The target is Methyltransferase type 11 from Halobacteria.

Target sequence: MHGAGDVRFFDRFAPVYDLVMPPADPGALGTALDRADRPVERVVDIGGGSGRATLALDVPERIVLDRSAGMLRRARERGLDCVRGDARGLPFADDSLDAVTVVDAFHHMPNQRGVAEEVFRVLAPGGVFAVNEFDPETLLGRGLVAAERVVGFGSAFAAPDELVRFLERVGFEADVVERGFEYTVVGKKRESH

Starting binder: GWKVEVEQIEDSDIEVVVTLDEDADFPILTVRPAKKPFKPKFRLVGPFEVFFKGYRITITKVN

Computed backbone of the complex, before any changes:
Amino acid sequence: MHGAGDVRFFDRFAPVYDLVMPPADPGALGTALDRADRPVERVVDIGGGSGRATLALDVPERIVLDRSAGMLRRARERGLDCVRGDARGLPFADDSLDAVTVVDAFHHMPNQRGVAEEVFRVLAPGGVFAVNEFDPETLLGRGLVAAERVVGFGSAFAAPDELVRFLERVGFEADVVERGFEYTVVGKKRESH
Amino acid sequence: GWKVEVEQIEDSDIEVVVTLDEDADFPILTVRPAKKPFKPKFRLVGPFEVFFKGYRITITKVN
Repeated sequence: MHGAGDVRFFDRFAPVYDLVMPPADPGALGTALDRADRPVERVVDIGGGSGRATLALDVPERIVLDRSAGMLRRARERGLDCVRGDARGLPFADDSLDAVTVVDAFHHMPNQRGVAEEVFRVLAPGGVFAVNEFDPETLLGRGLVAAERVVGFGSAFAAPDELVRFLERVGFEADVVERGFEYTVVGKKRESH
Repeated sequence: GWKVEVEQIEDSDIEVVVTLDEDADFPILTVRPAKKPFKPKFRLVGPFEVFFKGYRITITKVN
């Protein structure tokens, strides 16, 4: 059994994750998307899994991107459009998306820098990258990190201000939308002028 | 080059248009409903699958 990010692990356990993981806070994600300097008509939820969080987004065109066939089968059953692909090489044209979300998934992604750079590339100017994560410096977050280490997940959690600085180094204008055990950060791709 | 396969996997009343533009700096694939624009364009940077409106579109590299 490999650690977190193993596609075969997520394929096998997709139904269990739906039953035990709470949905992301749609209010915080909505606030993050409202930071865009363009209408948000098209969002891709990277690592969106079975589409639970994706369904809560109030956006006309919602696409789940994931590597896991089992998770995407669940997302398709929910009526969502899906792309099975690798976030390190997003199969989207430059400047083609209004928003990208990552919910409870960024800590499992290999090469987080490469993923963020691809997100920056595919976002149109004024578009936003919203990341919902767990703060490892809270009491519950320390417990989550410990539990994932016992299971063998290779997770890389960041605190909110660390994630903001990370996104700024990629080129985003970034800010914390909501703090707590579960937090949300937004990064905006500036308009070219 | 690239091979694009389109398969209807569920009953669908929606006609889908798939076009490949190979004249750009890199190939661009467009997948959309025939009666309205679907805005995202796909850049062919590697193999992937799209599940859209009851169709599976499979993109693979051919040598």

Every structure and outcome here is a computational prediction, with nothing measured at the bench.

The first round swapped Phe42→Ile in the binder's fourth strand, and the result was expected to be a weaker binder. Phe42 had rested against a hydrophobic patch formed by the target's Val83, Pro91 and Phe92. With isoleucine, the binder could not be placed reliably on the target. Isoleucine is hydrophobic too, so the likely trouble was its shorter reach and different shape. The starting design remained the parent.

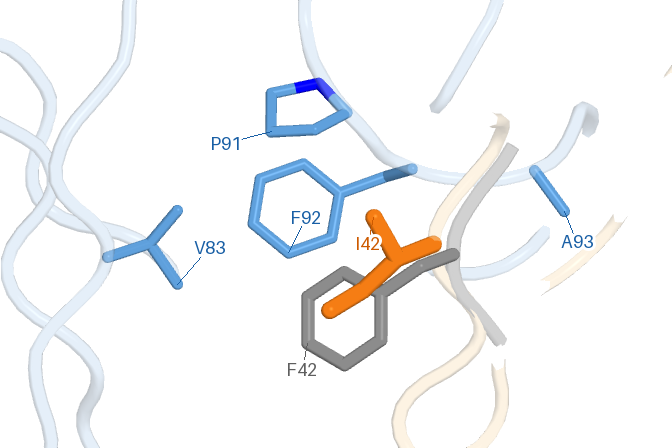
Phe42→Ile beside the target's Val83, Pro91, Phe92 and Ala93, with the old side chain in gray, the new one in orange and target residues in blue. In every panel, a dashed line is a polar contact in that particular model; only those that persist from model to model count as bonds in the text.

Round two made the loop swap Phe38→Asp, which was expected to give a stronger binder. The phenylalanine had leaned on the target's Glu61, whereas the aspartate only grazed the target's Arg42. A small, acidic side chain may have suited this charged neighborhood better than a greasy ring, even without forming a salt bridge. This variant became the parent.

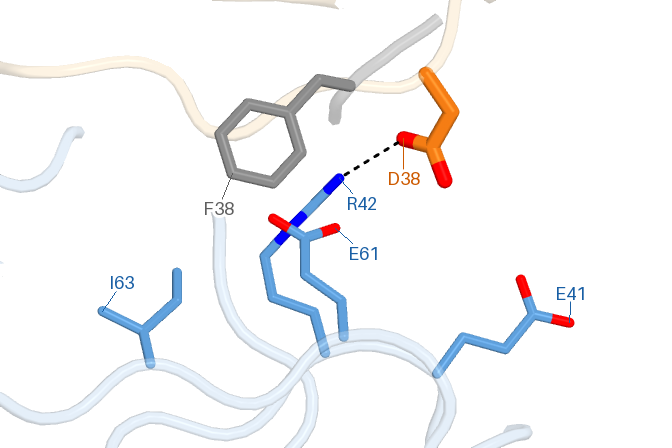
Phe38→Asp, shown with the target's Glu41, Arg42, Glu61 and Ile63.

Next came Phe51→Val in the binder's fifth strand, and the prediction was a weaker binder. Phe51 had lain against the target's Arg76 and Cys82 while its backbone hydrogen-bonded to that of Cys82. The variant had no dependable placement. Valine generally sits well in strands, which suggested that the missing ingredient was side-chain reach.

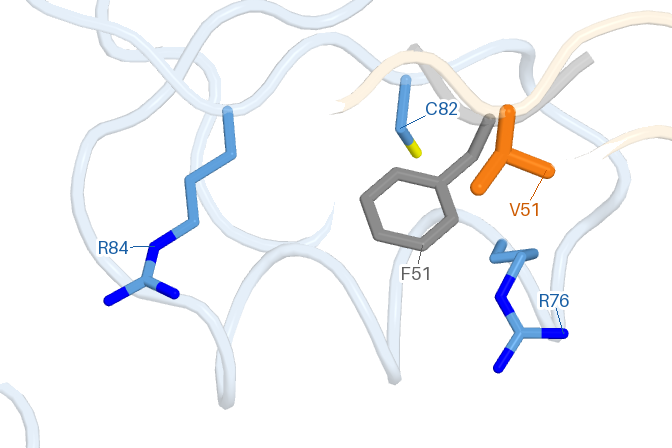
Phe51→Val next to the target's Arg76, Cys82 and Arg84.

With Phe48→Asp, on the same strand, the design was expected to be a far weaker binder. The parent's ring had covered the target's Pro91, and without it no convincing complex emerged. Aromatic rings pair well with proline, while aspartate offers little nonpolar surface and is costly to pull out of water, a plausible reason for the drop.

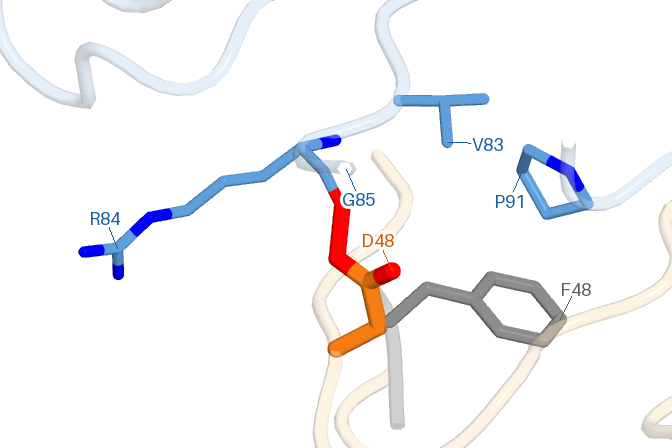
Phe48→Asp with the target's Val83, Arg84, Gly85 and Pro91.

Round five tried Phe51→Ala, giving what was expected to be a much weaker binder. The model could not settle on a bound position for it. Alanine's lone methyl group could presumably replace even less of the ring's contact with the target's Arg76 and Cys82 than valine could, in keeping with the larger penalty.

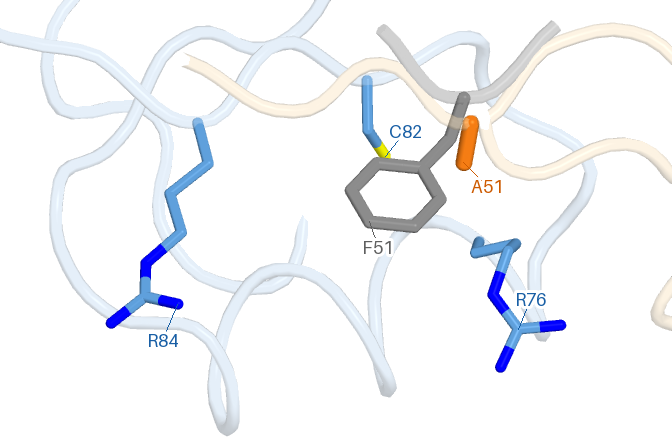
Phe51→Ala alongside Arg76, Cys82 and Arg84 of the target.

Round six paired Glu49→Asp with Phe51→Glu, both in the fifth strand, and a far weaker binder was expected. Glu49 had held the target's Arg84 through backbone pairing, side-chain packing and a salt bridge. The variant yielded no trustworthy complex. Shortening the acid at 49 may have strained that bridge, and glutamate at 51 put a charge where the ring had met the target's Cys82, but the two effects could not be separated.

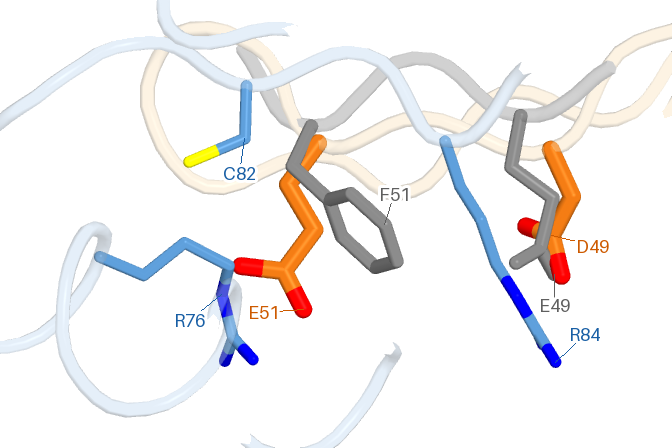
Glu49→Asp and Phe51→Glu, overlaid on the parent's pose, near the target's Arg76, Cys82 and Arg84.

Phe51→Glu then appeared with the loop swap Lys53→His. This design was also expected to be a much weaker binder, and its position on the target was uncertain. Lys53 had formed a salt bridge with the target's Asp81, which the shorter, mostly neutral histidine would struggle to keep. The ring at 51 was gone as well, so either swap or both could have been responsible.

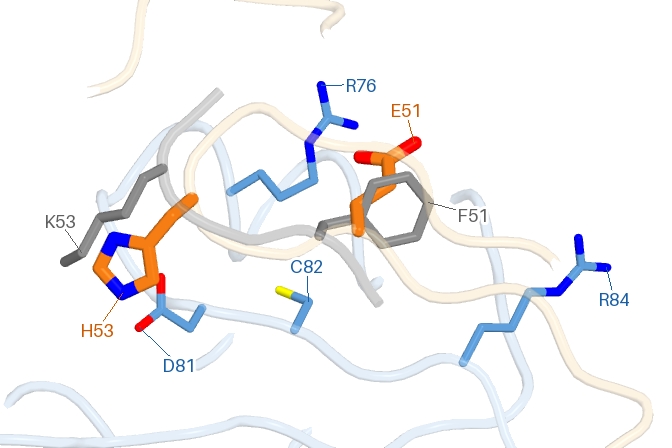
Phe51→Glu and Lys53→His, superimposed on the parent's pose, with the target's Arg76, Asp81, Cys82 and Arg84.

Round eight introduced Lys39→Gly, in the loop beside the binder's Asp38, and the variant was expected to be a far stronger binder. Lysine had hydrogen-bonded to the target's Arg42 through its backbone, and glycine kept that bond. The binder's Pro40 shifted from the target's Arg42 to Ile63, and its Lys53 added packing and a backbone hydrogen bond with the target's Asp81, although its Glu49 stopped packing against the target's Arg84. Glycine's flexibility may have let the loop settle, and removing a positive charge near an arginine may also have helped. The new parent carried Asp38 and Gly39.

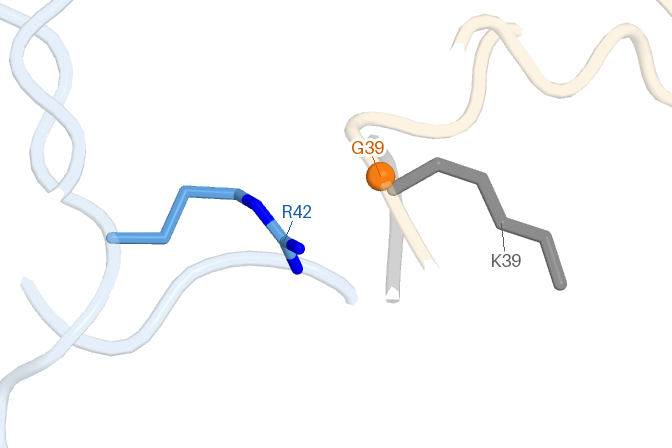
Lys39→Gly beside the target's Arg42.

Thr19→Glu in the second strand and Lys41→Val in the fourth came together, and expected binding was about the same as the parent's. Position 19 made no lasting contact with the target in either form. Val41 kept the backbone hydrogen bond to the target's Ala93 and also nestled against that residue. The binder's Asp38 gained a salt bridge with the target's Arg42 but also approached its like-charged Glu61. The added contacts brought no clear advantage, and neither swap was kept.

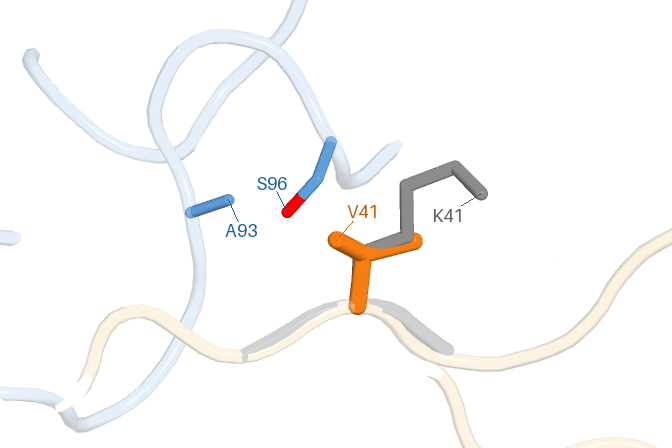
Lys41→Val with the target's Ala93 and Ser96.

Round ten combined Gly39→Tyr in the loop with Arg43→Met in the fourth strand. The expectation was a far weaker binder. Arg43 had paired its backbone with the target's Pro91, pressed against Ala93 and Arg121, and formed a salt bridge with Asp94. No reliable arrangement was found for the variant. Methionine cannot make that bridge, and tyrosine would restrict the loop more than glycine, so both swaps were suspects.

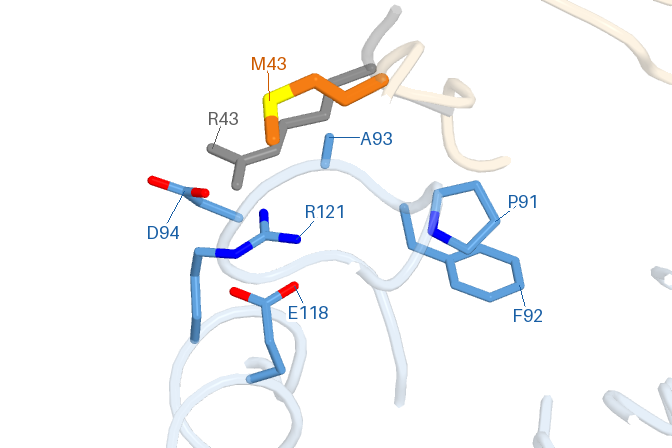
Arg43→Met among the target's Pro91, Ala93, Asp94, Glu118 and Arg121.

Two loop swaps, Phe26→Pro and Gly46→Asn, made up round eleven and were expected to produce a stronger binder. Neither position touched the target consistently, before or after. The visible change lay elsewhere, as the binder's Arg43 gained a salt bridge with the target's Glu118. An indirect effect on loop shape was possible, but the contacts did not reveal how it arose or which swap mattered. Both joined Asp38 and Gly39 in the parent.

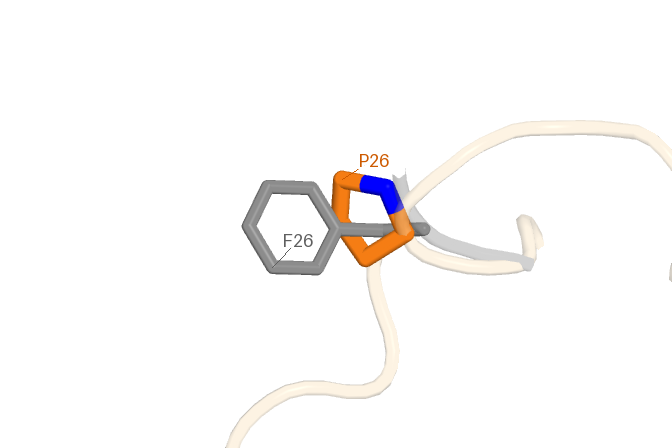
Phe26→Pro, with no target residue near enough to be drawn.

Round twelve tested Phe51→Leu, and the design was expected to bind about as well as the parent. Leucine preserved the packing against the target's Arg76 and Cys82, along with the backbone bond to Cys82. The binder's Glu10 picked up packing against Arg76, while its Glu49 lost the salt bridge to the target's Arg84. Set beside valine and alanine, this suggested that position 51 needed a sufficiently long hydrophobic side chain, though not necessarily a ring. The parent kept Phe51.

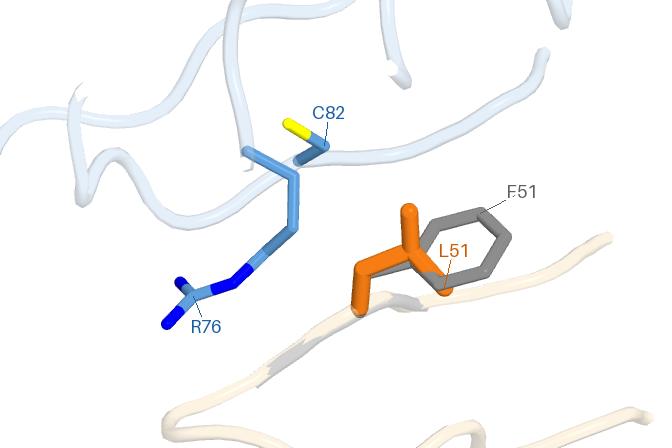
Phe51→Leu against the target's Arg76 and Cys82.

Phe42→Ile returned in round thirteen, now on the updated parent, and was expected to make a much weaker binder. This time there was a complex to inspect. Isoleucine still touched the target's Pro91 and Phe92 but no longer reached Val83, and the salt bridge from the binder's Glu49 to the target's Arg84 disappeared. That supported the idea that phenylalanine's value lay in spanning the whole patch.

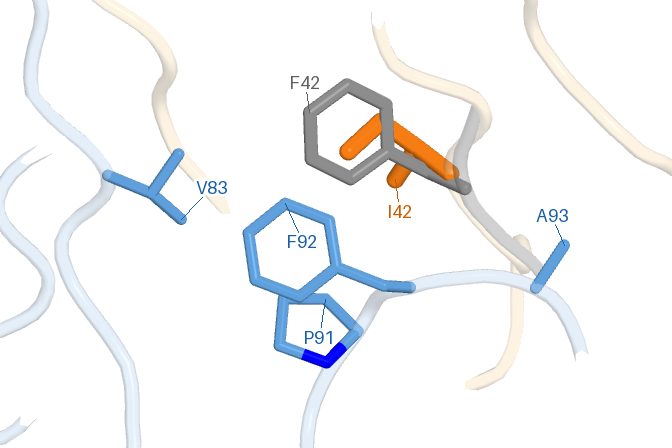
Phe42→Ile near Val83, Pro91, Phe92 and Ala93 of the target.

Phe42→Val followed, and a far weaker binder was again expected. Like isoleucine, valine met the target's Pro91 and Phe92 and missed Val83. Next door, the binder's Arg43 lost its salt bridges to the target's Asp94 and Glu118 and its packing against Arg121. An underfilled patch apparently could unsettle nearby polar contacts too.

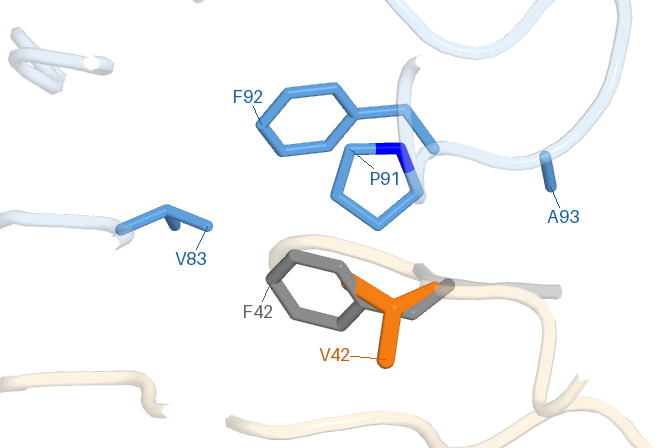
Phe42→Val with the target's Val83, Pro91, Phe92 and Ala93.

Round fifteen joined Arg43→Lys to Phe51→Asp, for a design expected to be a much weaker binder. Lysine kept the backbone bond to the target's Pro91 and touched Phe92, but it bridged to neither Asp94 nor Glu118 and still sat near the positive Arg121. Asp51 formed a salt bridge with the target's Arg76 and retained the backbone bond to Cys82, while giving up the packing there. The binder's Glu49 also lost its backbone pairing and salt bridge with the target's Arg84. Neither swap was isolated, but conserving one charge and adding an attractive one evidently did not make up for the losses.

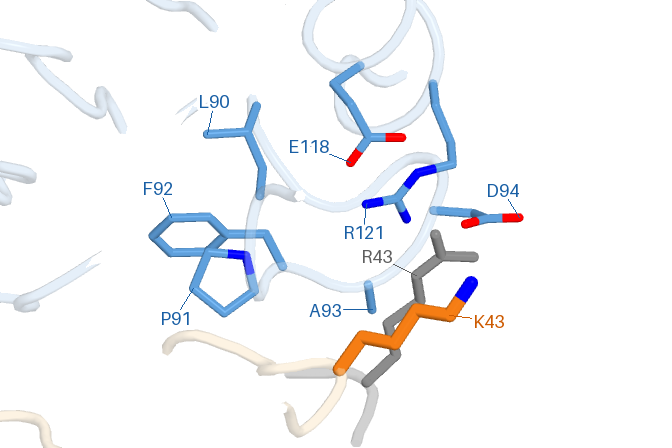
Arg43→Lys amid the target's Pro91, Phe92, Asp94, Glu118 and Arg121.

In round sixteen, the neighboring loop swaps Ile9→Tyr and Glu10→Gln were expected to give a weaker binder. Tyrosine lay against the target's Arg76, which isoleucine had only brushed, but glutamine made just a glancing contact where Glu10 had formed a salt bridge. Some packing appeared elsewhere, including the binder's Ile28 against the target's Ala93, while the binder's Glu49 lost its backbone bond and salt bridge to the target's Arg84. The lost polar contacts may have outweighed the new packing, though each swap's share was unknown.

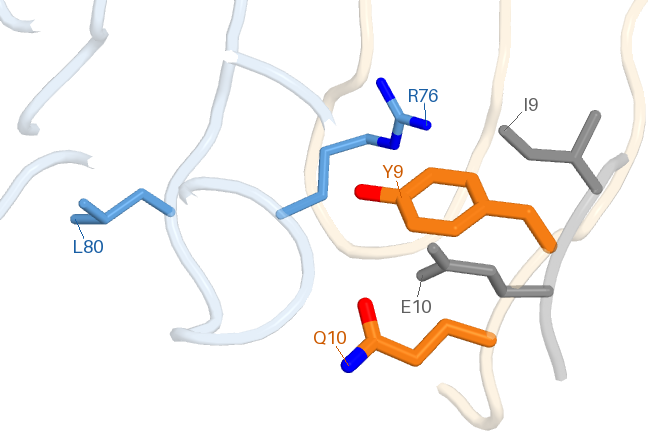
Ile9→Tyr and Glu10→Gln beside the target's Arg76 and Leu80.

The best design overall was the parent established in round eleven, carrying Phe26→Pro, Phe38→Asp, Lys39→Gly and Gly46→Asn. It was expected to be a far stronger binder than the starting design, and its interface was modelled with confidence.

Final binder: GWKVEVEQIEDSDIEVVVTLDEDADPPILTVRPAKKPDGPKFRLVNPFEVFFKGYRITITKVN

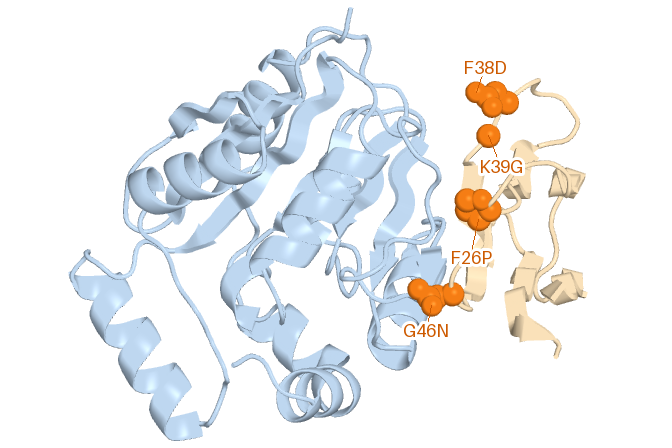
The whole final complex, with the target in pale blue, the binder in pale orange and the side chains that differ from the start as orange spheres.

Taken together, the predictions favored a binder whose fourth and fifth strands paired with the target's backbone, positions 41 and 43 meeting Ala93 and Pro91, and positions 49 and 51 meeting Arg84 and Cys82. Large hydrophobic side chains appeared to anchor that arrangement. The preferred choices were phenylalanine at 42 to span the target's Val83, Pro91 and Phe92, phenylalanine at 48 to cover Pro91, and phenylalanine or leucine at 51 to reach Arg76 and Cys82. Every design with a small, beta-branched or acidic replacement at one of these positions was expected to bind more weakly.

Around that core, the predictions favored keeping complementary charges: the binder's Arg43 facing the target's Asp94 and Glu118, Glu10 facing Arg76, Glu49 facing Arg84, and Lys53 facing Asp81. That evidence was softer, since each was changed only alongside another residue. In the loop passing the target's Arg42, aspartate was preferred to phenylalanine at 38 and glycine to lysine at 39, while the binder's Pro26 and Asn46 helped as a pair without steady contacts of their own. The trade to avoid, by these predictions, was gaining a new contact at the cost of hydrophobic coverage or backbone pairing.